The starting design is an 88-residue helical minibinder that lays its second and fourth helices against the strands and adjoining loops of a thiamine-binding protein domain-containing protein from the Terrabacteria group.

Target sequence: MGLLSRPQTGGLRGNRTVVNTCRVEFVIEPFSDGQPGAHVLAGISAIEAQGLMVAMGPFGSVVEGPTEAVSDAISSMVKSAMADGANRVLVEVTTAP

Starting design: SLLEELLELVDELSGYYNPQFIITVKEMARRLAGRDPEMLREMVEEFREFREIVRAGDEEEIAEARRELRRVARRFYREFQRALAEAQ

All structures and outcomes here come from computation, and no affinity has been measured.

Target F59, a loop residue, sits in the middle of the interface. Binder F21 and T24 on helix 2 close over it and the neighbouring target P58, while R70, A73, R74 and Y77 meet it from helix 4. Nearby, binder N18 hydrogen-bonds to the backbone of target G57. Helix 4 also presents arginines to the acidic strands: R67 pairs with target E29, and R74 and R78 with target E25 and E92. Each candidate is built on the working design, the best so far, and compared with it.

The first candidate, R71F/A73M, is a better predicted binder and becomes the working design. Both positions lie on helix 4. Neither arginine nor phenylalanine at 71 holds a steady contact with the target, and M73 only grazes target F59, against which the alanine rested. The contacts do not explain the gain, and neither substitution can be credited separately.

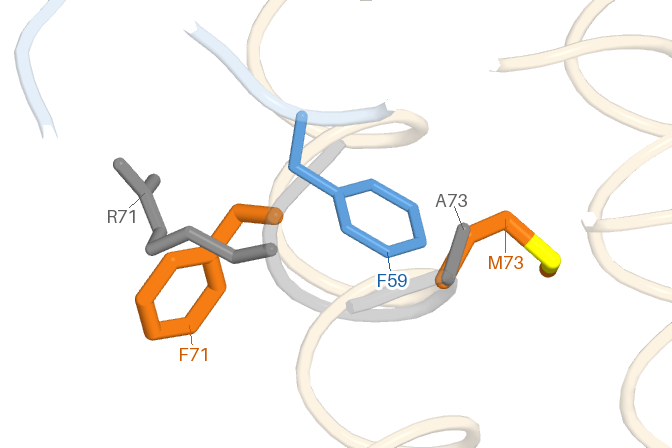
R71F and A73M are shown with target F59, with old side chains in gray, new ones in orange and target residues in blue. Only one of the repeated predictions is pictured each time, with dashes for its possible hydrogen bonds; the text goes by what most predictions agree on, which may be fewer bonds.

With R67D/R78H, predicted affinity falls sharply, and the pair is dropped. Binder R67 forms a salt bridge with target E29, and R78 with target E25 and E92, whereas the variant cannot be placed reliably on the target. Aspartate would put negative charge beside E29, and a mostly neutral histidine would pair poorly with the other glutamates, so either could contribute.

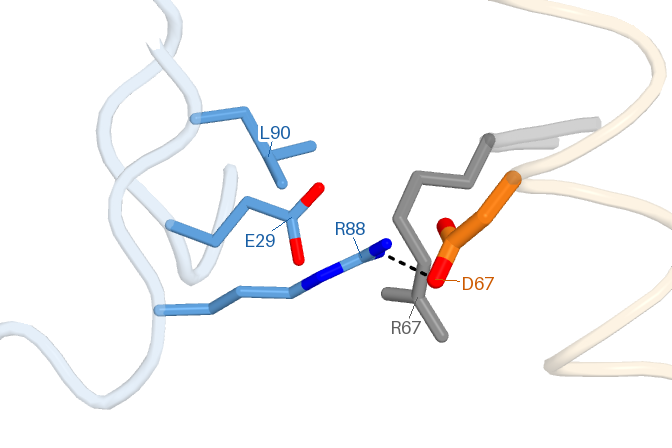
R67D is shown with target E29, R88 and L90.

Q20L/F21L leaves the modelled interaction about as strong as before and is not kept. On helix 2, L20 lies against target G57 and P58 as the glutamine did, and L21 takes over the phenylalanine's contacts with target P58 and F59. This loop seems content with aliphatic packing, at least when both leucines are present.

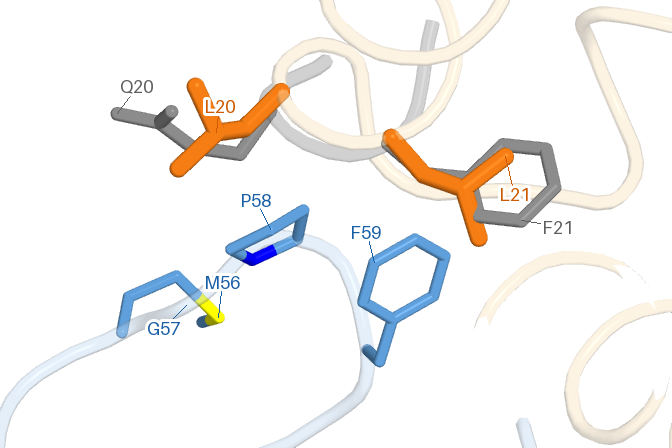
Q20L and F21L appear beside target M56, G57, P58 and F59.

F21I/R67H makes a far poorer predicted binder, so the working design stands. No dependable binding mode emerges to compare with the old one. A beta-branched isoleucine may fit target P58 and F59 less well than phenylalanine or leucine, and histidine may not reproduce the arginine's reach across target E29 and L90. The two effects cannot be separated.

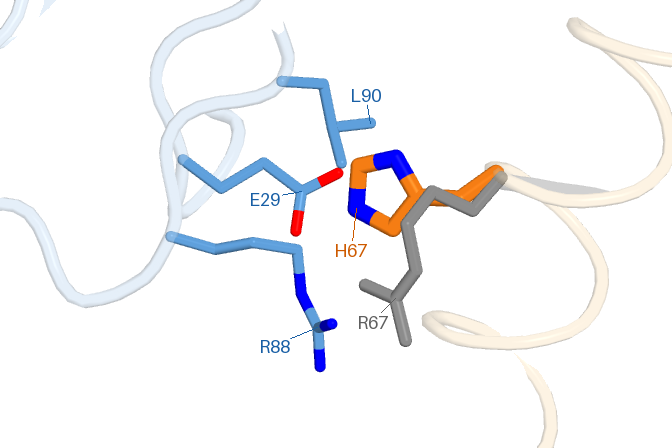
R67H, laid onto the earlier design's pose, is shown with target E29, R88 and L90.

For R70W, the predicted effect is strongly negative, and the arginine stays. In the working design, binder R70 lies against target V27 and F59 and forms a salt bridge with target E29. With tryptophan, the placement of the binder becomes uncertain. The substitution both removes a charge and puts a broad, rigid ring where a flexible chain lay, and this candidate alone cannot say which matters.

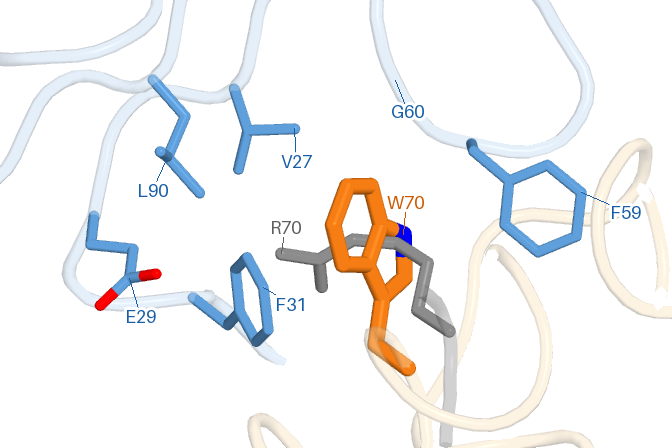
R70W is seen among target V27, E29, F31, F59, G60 and L90.

R74M is expected to reduce affinity greatly and is set aside. Binder R74 bridges target E25 and E92 while leaning on target F59, and the variant finds no convincing position. Methionine could supply similar nonpolar packing but cannot pair with carboxylates, which points to the positive charge as the important feature.

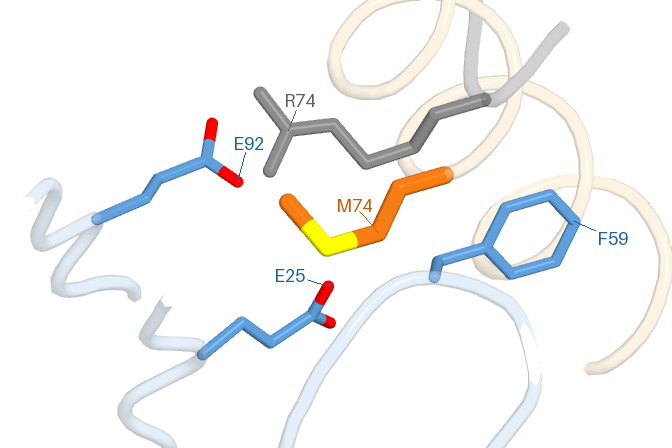
R74M is shown with target E25, F59 and E92.

Predicted affinity hardly moves with N18V, which is not carried forward. In the current working design, this binder loop asparagine only brushes target G57 and P58, and the valine settles against target F31 instead. One modest contact may simply be replacing another.

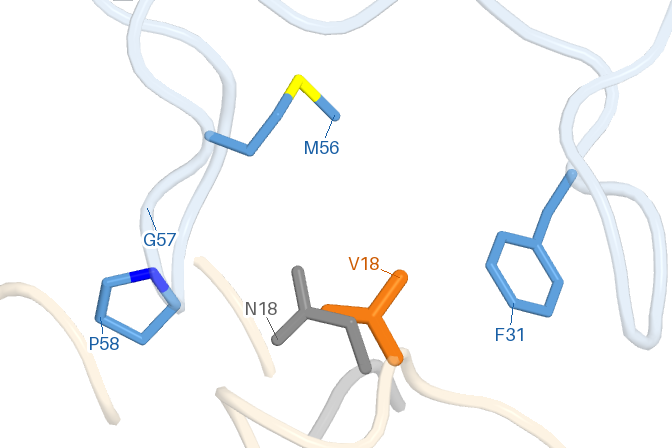
N18V appears with target F31, M56, G57 and P58.

With F21W/Y77M, the modelled interaction gets much weaker, and both substitutions are discarded. Binder F21 and Y77 approach target F59 from different helices, with F21 also covering target P58. The variant has no trustworthy arrangement on the target. Enlarging one ring while removing the other plausibly spoils the fit around F59, though either change might be enough.

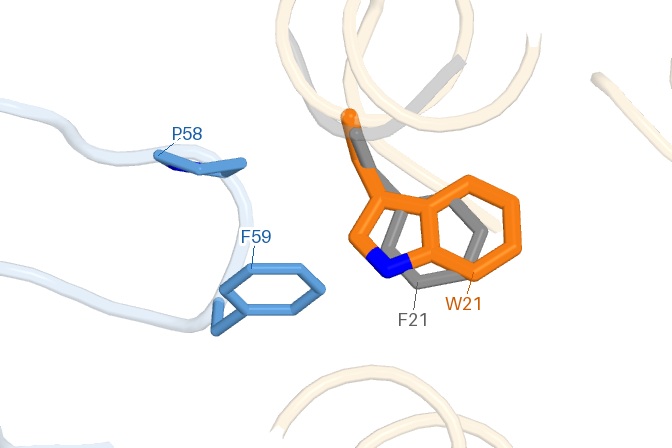
F21W, superposed on the earlier design's pose, is shown with target P58 and F59.

Y16S/R74S sends predicted affinity steeply down and is not adopted. Binder Y16 on helix 1 makes only glancing contact with target F31, whereas R74 holds salt bridges to target E25 and E92. The variant's own contacts are too uncertain to read. Losing the charge at 74 would fit the R74M result, although a cost from Y16S cannot be excluded.

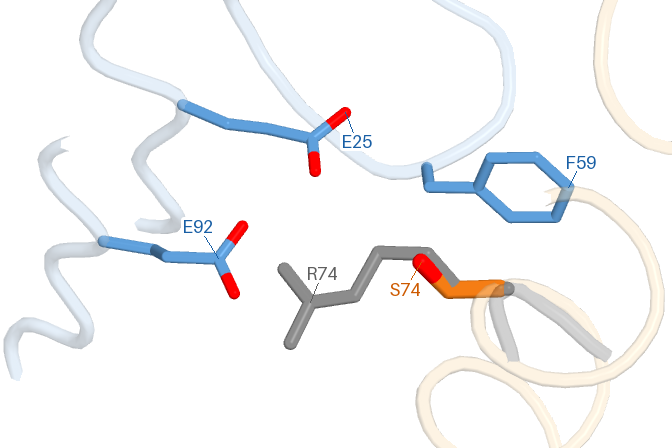
R74S, laid onto the earlier design's pose, appears with target E25, F59 and E92.

The predicted effect of G15V is roughly neutral, so the glycine remains. This helix 1 position skims target F31 and D33 as glycine and target G34 as valine. The added hydrophobic side chain apparently finds little to bury itself against.

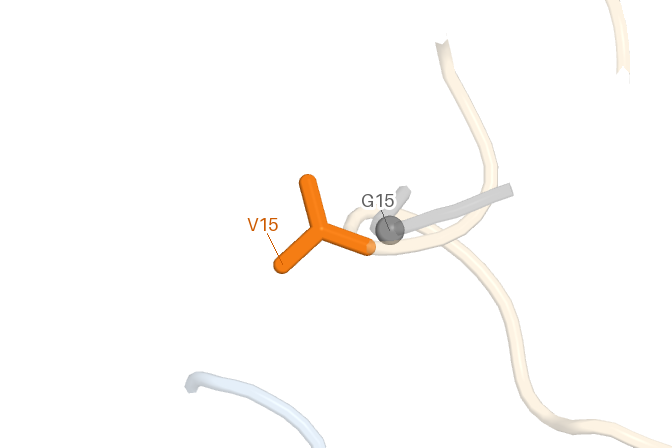
G15V is shown with no target residue close enough to be drawn.

With R74K, predicted affinity rises, and the lysine joins the working design. It keeps the arginine's salt bridges to target E25 and E92 and its packing against target F59. Set beside the methionine and serine variants, this supports a need for positive charge here. Why lysine outdoes arginine is not evident from the contacts, especially as binder T24 loses touch with F59 and binder R78 gives up its bridge to E25.

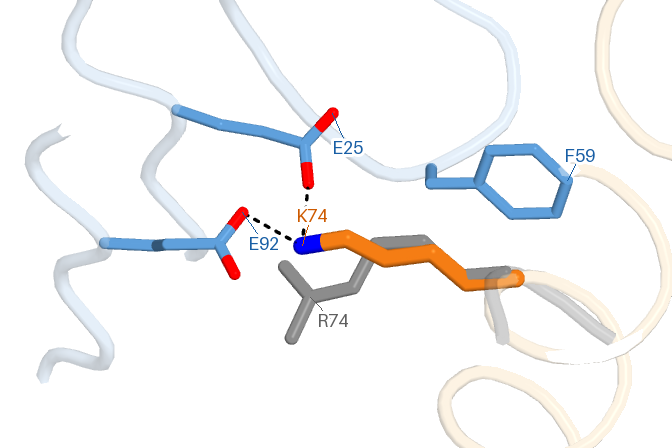
R74K is seen beside target E25, F59 and E92.

I23E is expected to leave affinity essentially unchanged and is not retained. Neither side chain at this helix 2 position engages the target consistently. Binder Q20 gains a hydrogen bond to the backbone of target M56, but it brings no evident benefit.

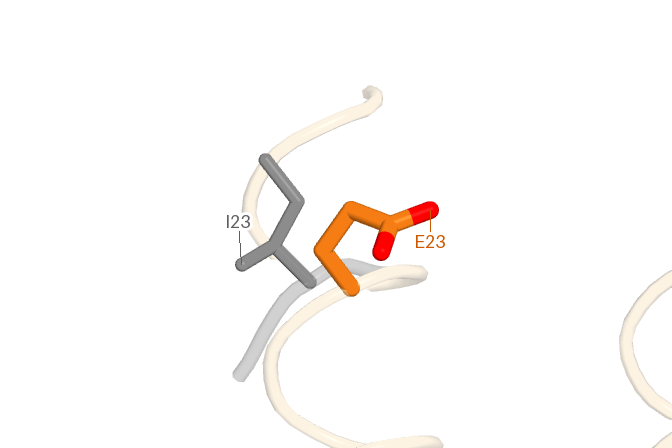
I23E appears without any target residue near enough to draw.

Y17Q/R70M strengthens the modelled interaction, and both substitutions are carried forward. Binder loop residue 17 only grazes target F31 before and after. M70 preserves the packing against target V27 and F59 while giving up the arginine's hydrogen bond to the F59 backbone, and binder F71 now rests on target L90. The gain cannot be assigned to either substitution, but charge at 70 is evidently dispensable in this setting. A flexible nonpolar chain suits these hydrophobic neighbours, suggesting that tryptophan's problem was size or shape.

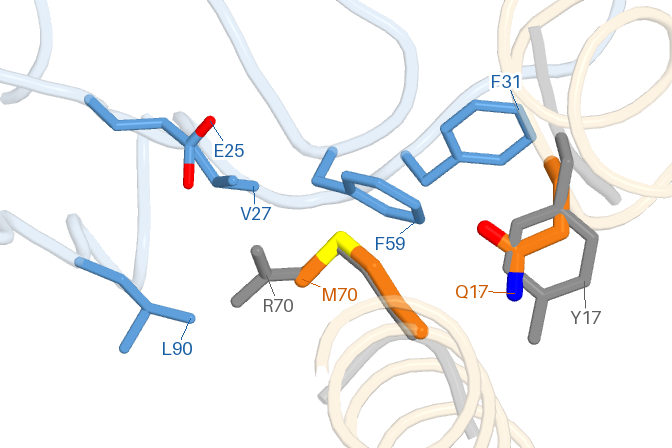
Y17Q and R70M are shown with target E25, V27, F31, F59 and L90.

N18S/R67W gives a poorer predicted binder and is left behind. Binder N18 hydrogen-bonds to the backbone of target G57 in this working design, whereas the shorter serine makes only light contacts. W67 still covers target E29 and L90 but cannot form the salt bridge to E29. Binder E64 gains a bridge to target R88, while binder F21 loses target P58 and binder F71 loses target L90. The cost may be spread across these changes.

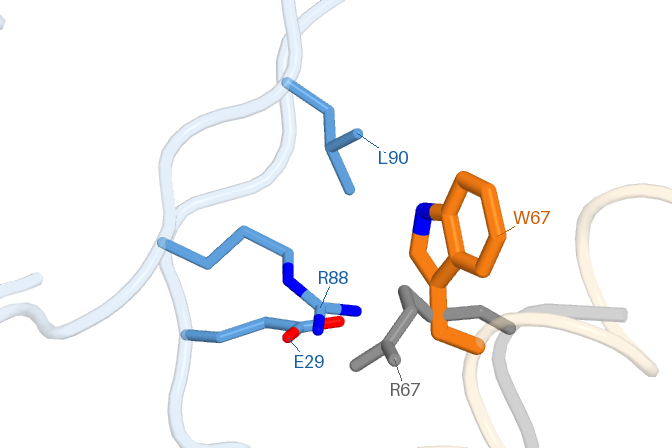
R67W appears beside target E29, R88 and L90.

The predicted effect of G15E/Q17F is negative, and the working design is unchanged. Both binder positions stay peripheral, with 15 brushing target F31 and D33, and 17 brushing F31. Further away, binder M70 loses its packing against target V27 and binder F71 against target L90, although binder N18 gains a hydrogen bond to the backbone of target P58. Glutamate near D33 may be unfavorable, or the pair may shift helix 4 on the strands.

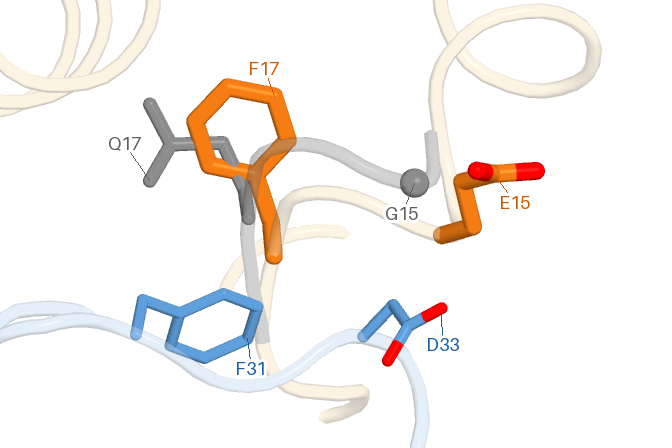
G15E and Q17F are shown with target F31 and D33.

With R67I/R78K, predicted affinity holds about level, and the arginines are kept. Binder I67 still lies against target E29 and L90, losing the salt bridge to E29 but also the close approach to the like charge of target R88, which now pairs with binder E64. K78 scarcely reaches target E92, the arginine's salt-bridge partner. These gains and losses may cancel, and position 67 does not appear to require a charge.

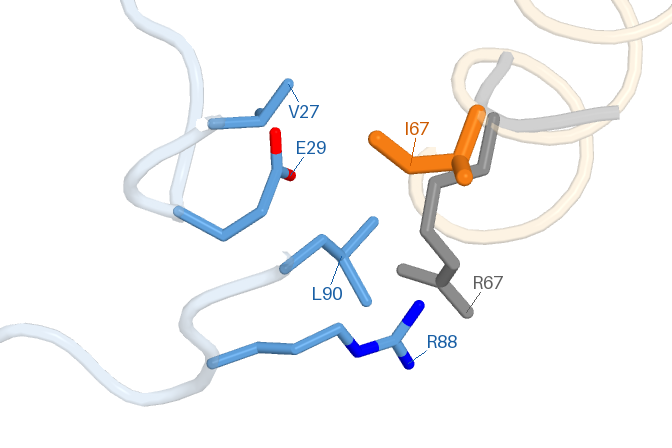
R67I is seen with target V27, E29, R88 and L90.

F21K weakens the modelled interaction greatly and is rejected. The lysine still touches target F59 but no longer covers target P58. Binder N18 loses its hydrogen bond to target G57 and binder F71 its contact with target L90, and new packing of binder M73 against F59 does not compensate. Since leucine was tolerated here alongside Q20L, the likely problem is a charged group on a nonpolar patch.

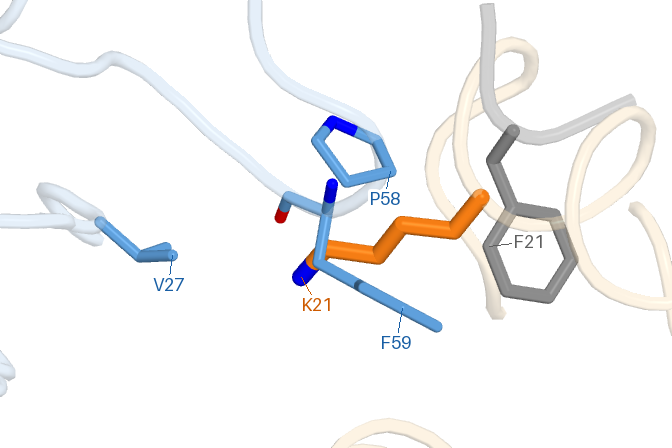
F21K is shown with target V27, P58 and F59.

The best design overall carries Y17Q/R70M/R71F/A73M/R74K. It is a far better predicted binder than the starting design, and its interface is modelled with confidence.

Final design: SLLEELLELVDELSGYQNPQFIITVKEMARRLAGRDPEMLREMVEEFREFREIVRAGDEEEIAEARRELMFVMKRFYREFQRALAEAQ

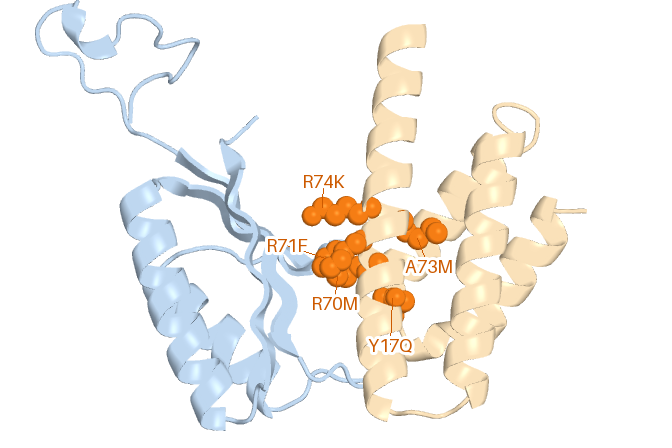
The whole final complex is shown with the target in pale blue, the binder in pale orange and the side chains that differ from the start as orange spheres.

The predictions favor a binder that surrounds target P58 and F59 with nonpolar surface and meets the neighbouring glutamates with positive charge. Binder position 21 does best with a hydrophobic side chain such as phenylalanine or leucine, supported by Q20, T24 and Y77, while N18 hydrogen-bonds to the backbone of target G57. Position 70 suits a flexible chain such as methionine against target V27 and F59, with F71 reaching target L90. The clearest charge preference is at binder position 74, where lysine, ahead of arginine, bridges target E25 and E92. Binder R66 and R67 pair with target E29 and R78 with target E92, although isoleucine at 67 with lysine at 78 serves about as well.

The predictions argue against a neutral residue at binder position 74, tryptophan at 70 and lysine at 21. With less certainty, because they come from paired substitutions, they also disfavor aspartate, histidine or tryptophan at 67, isoleucine or tryptophan at 21, and loss of the ring at 77.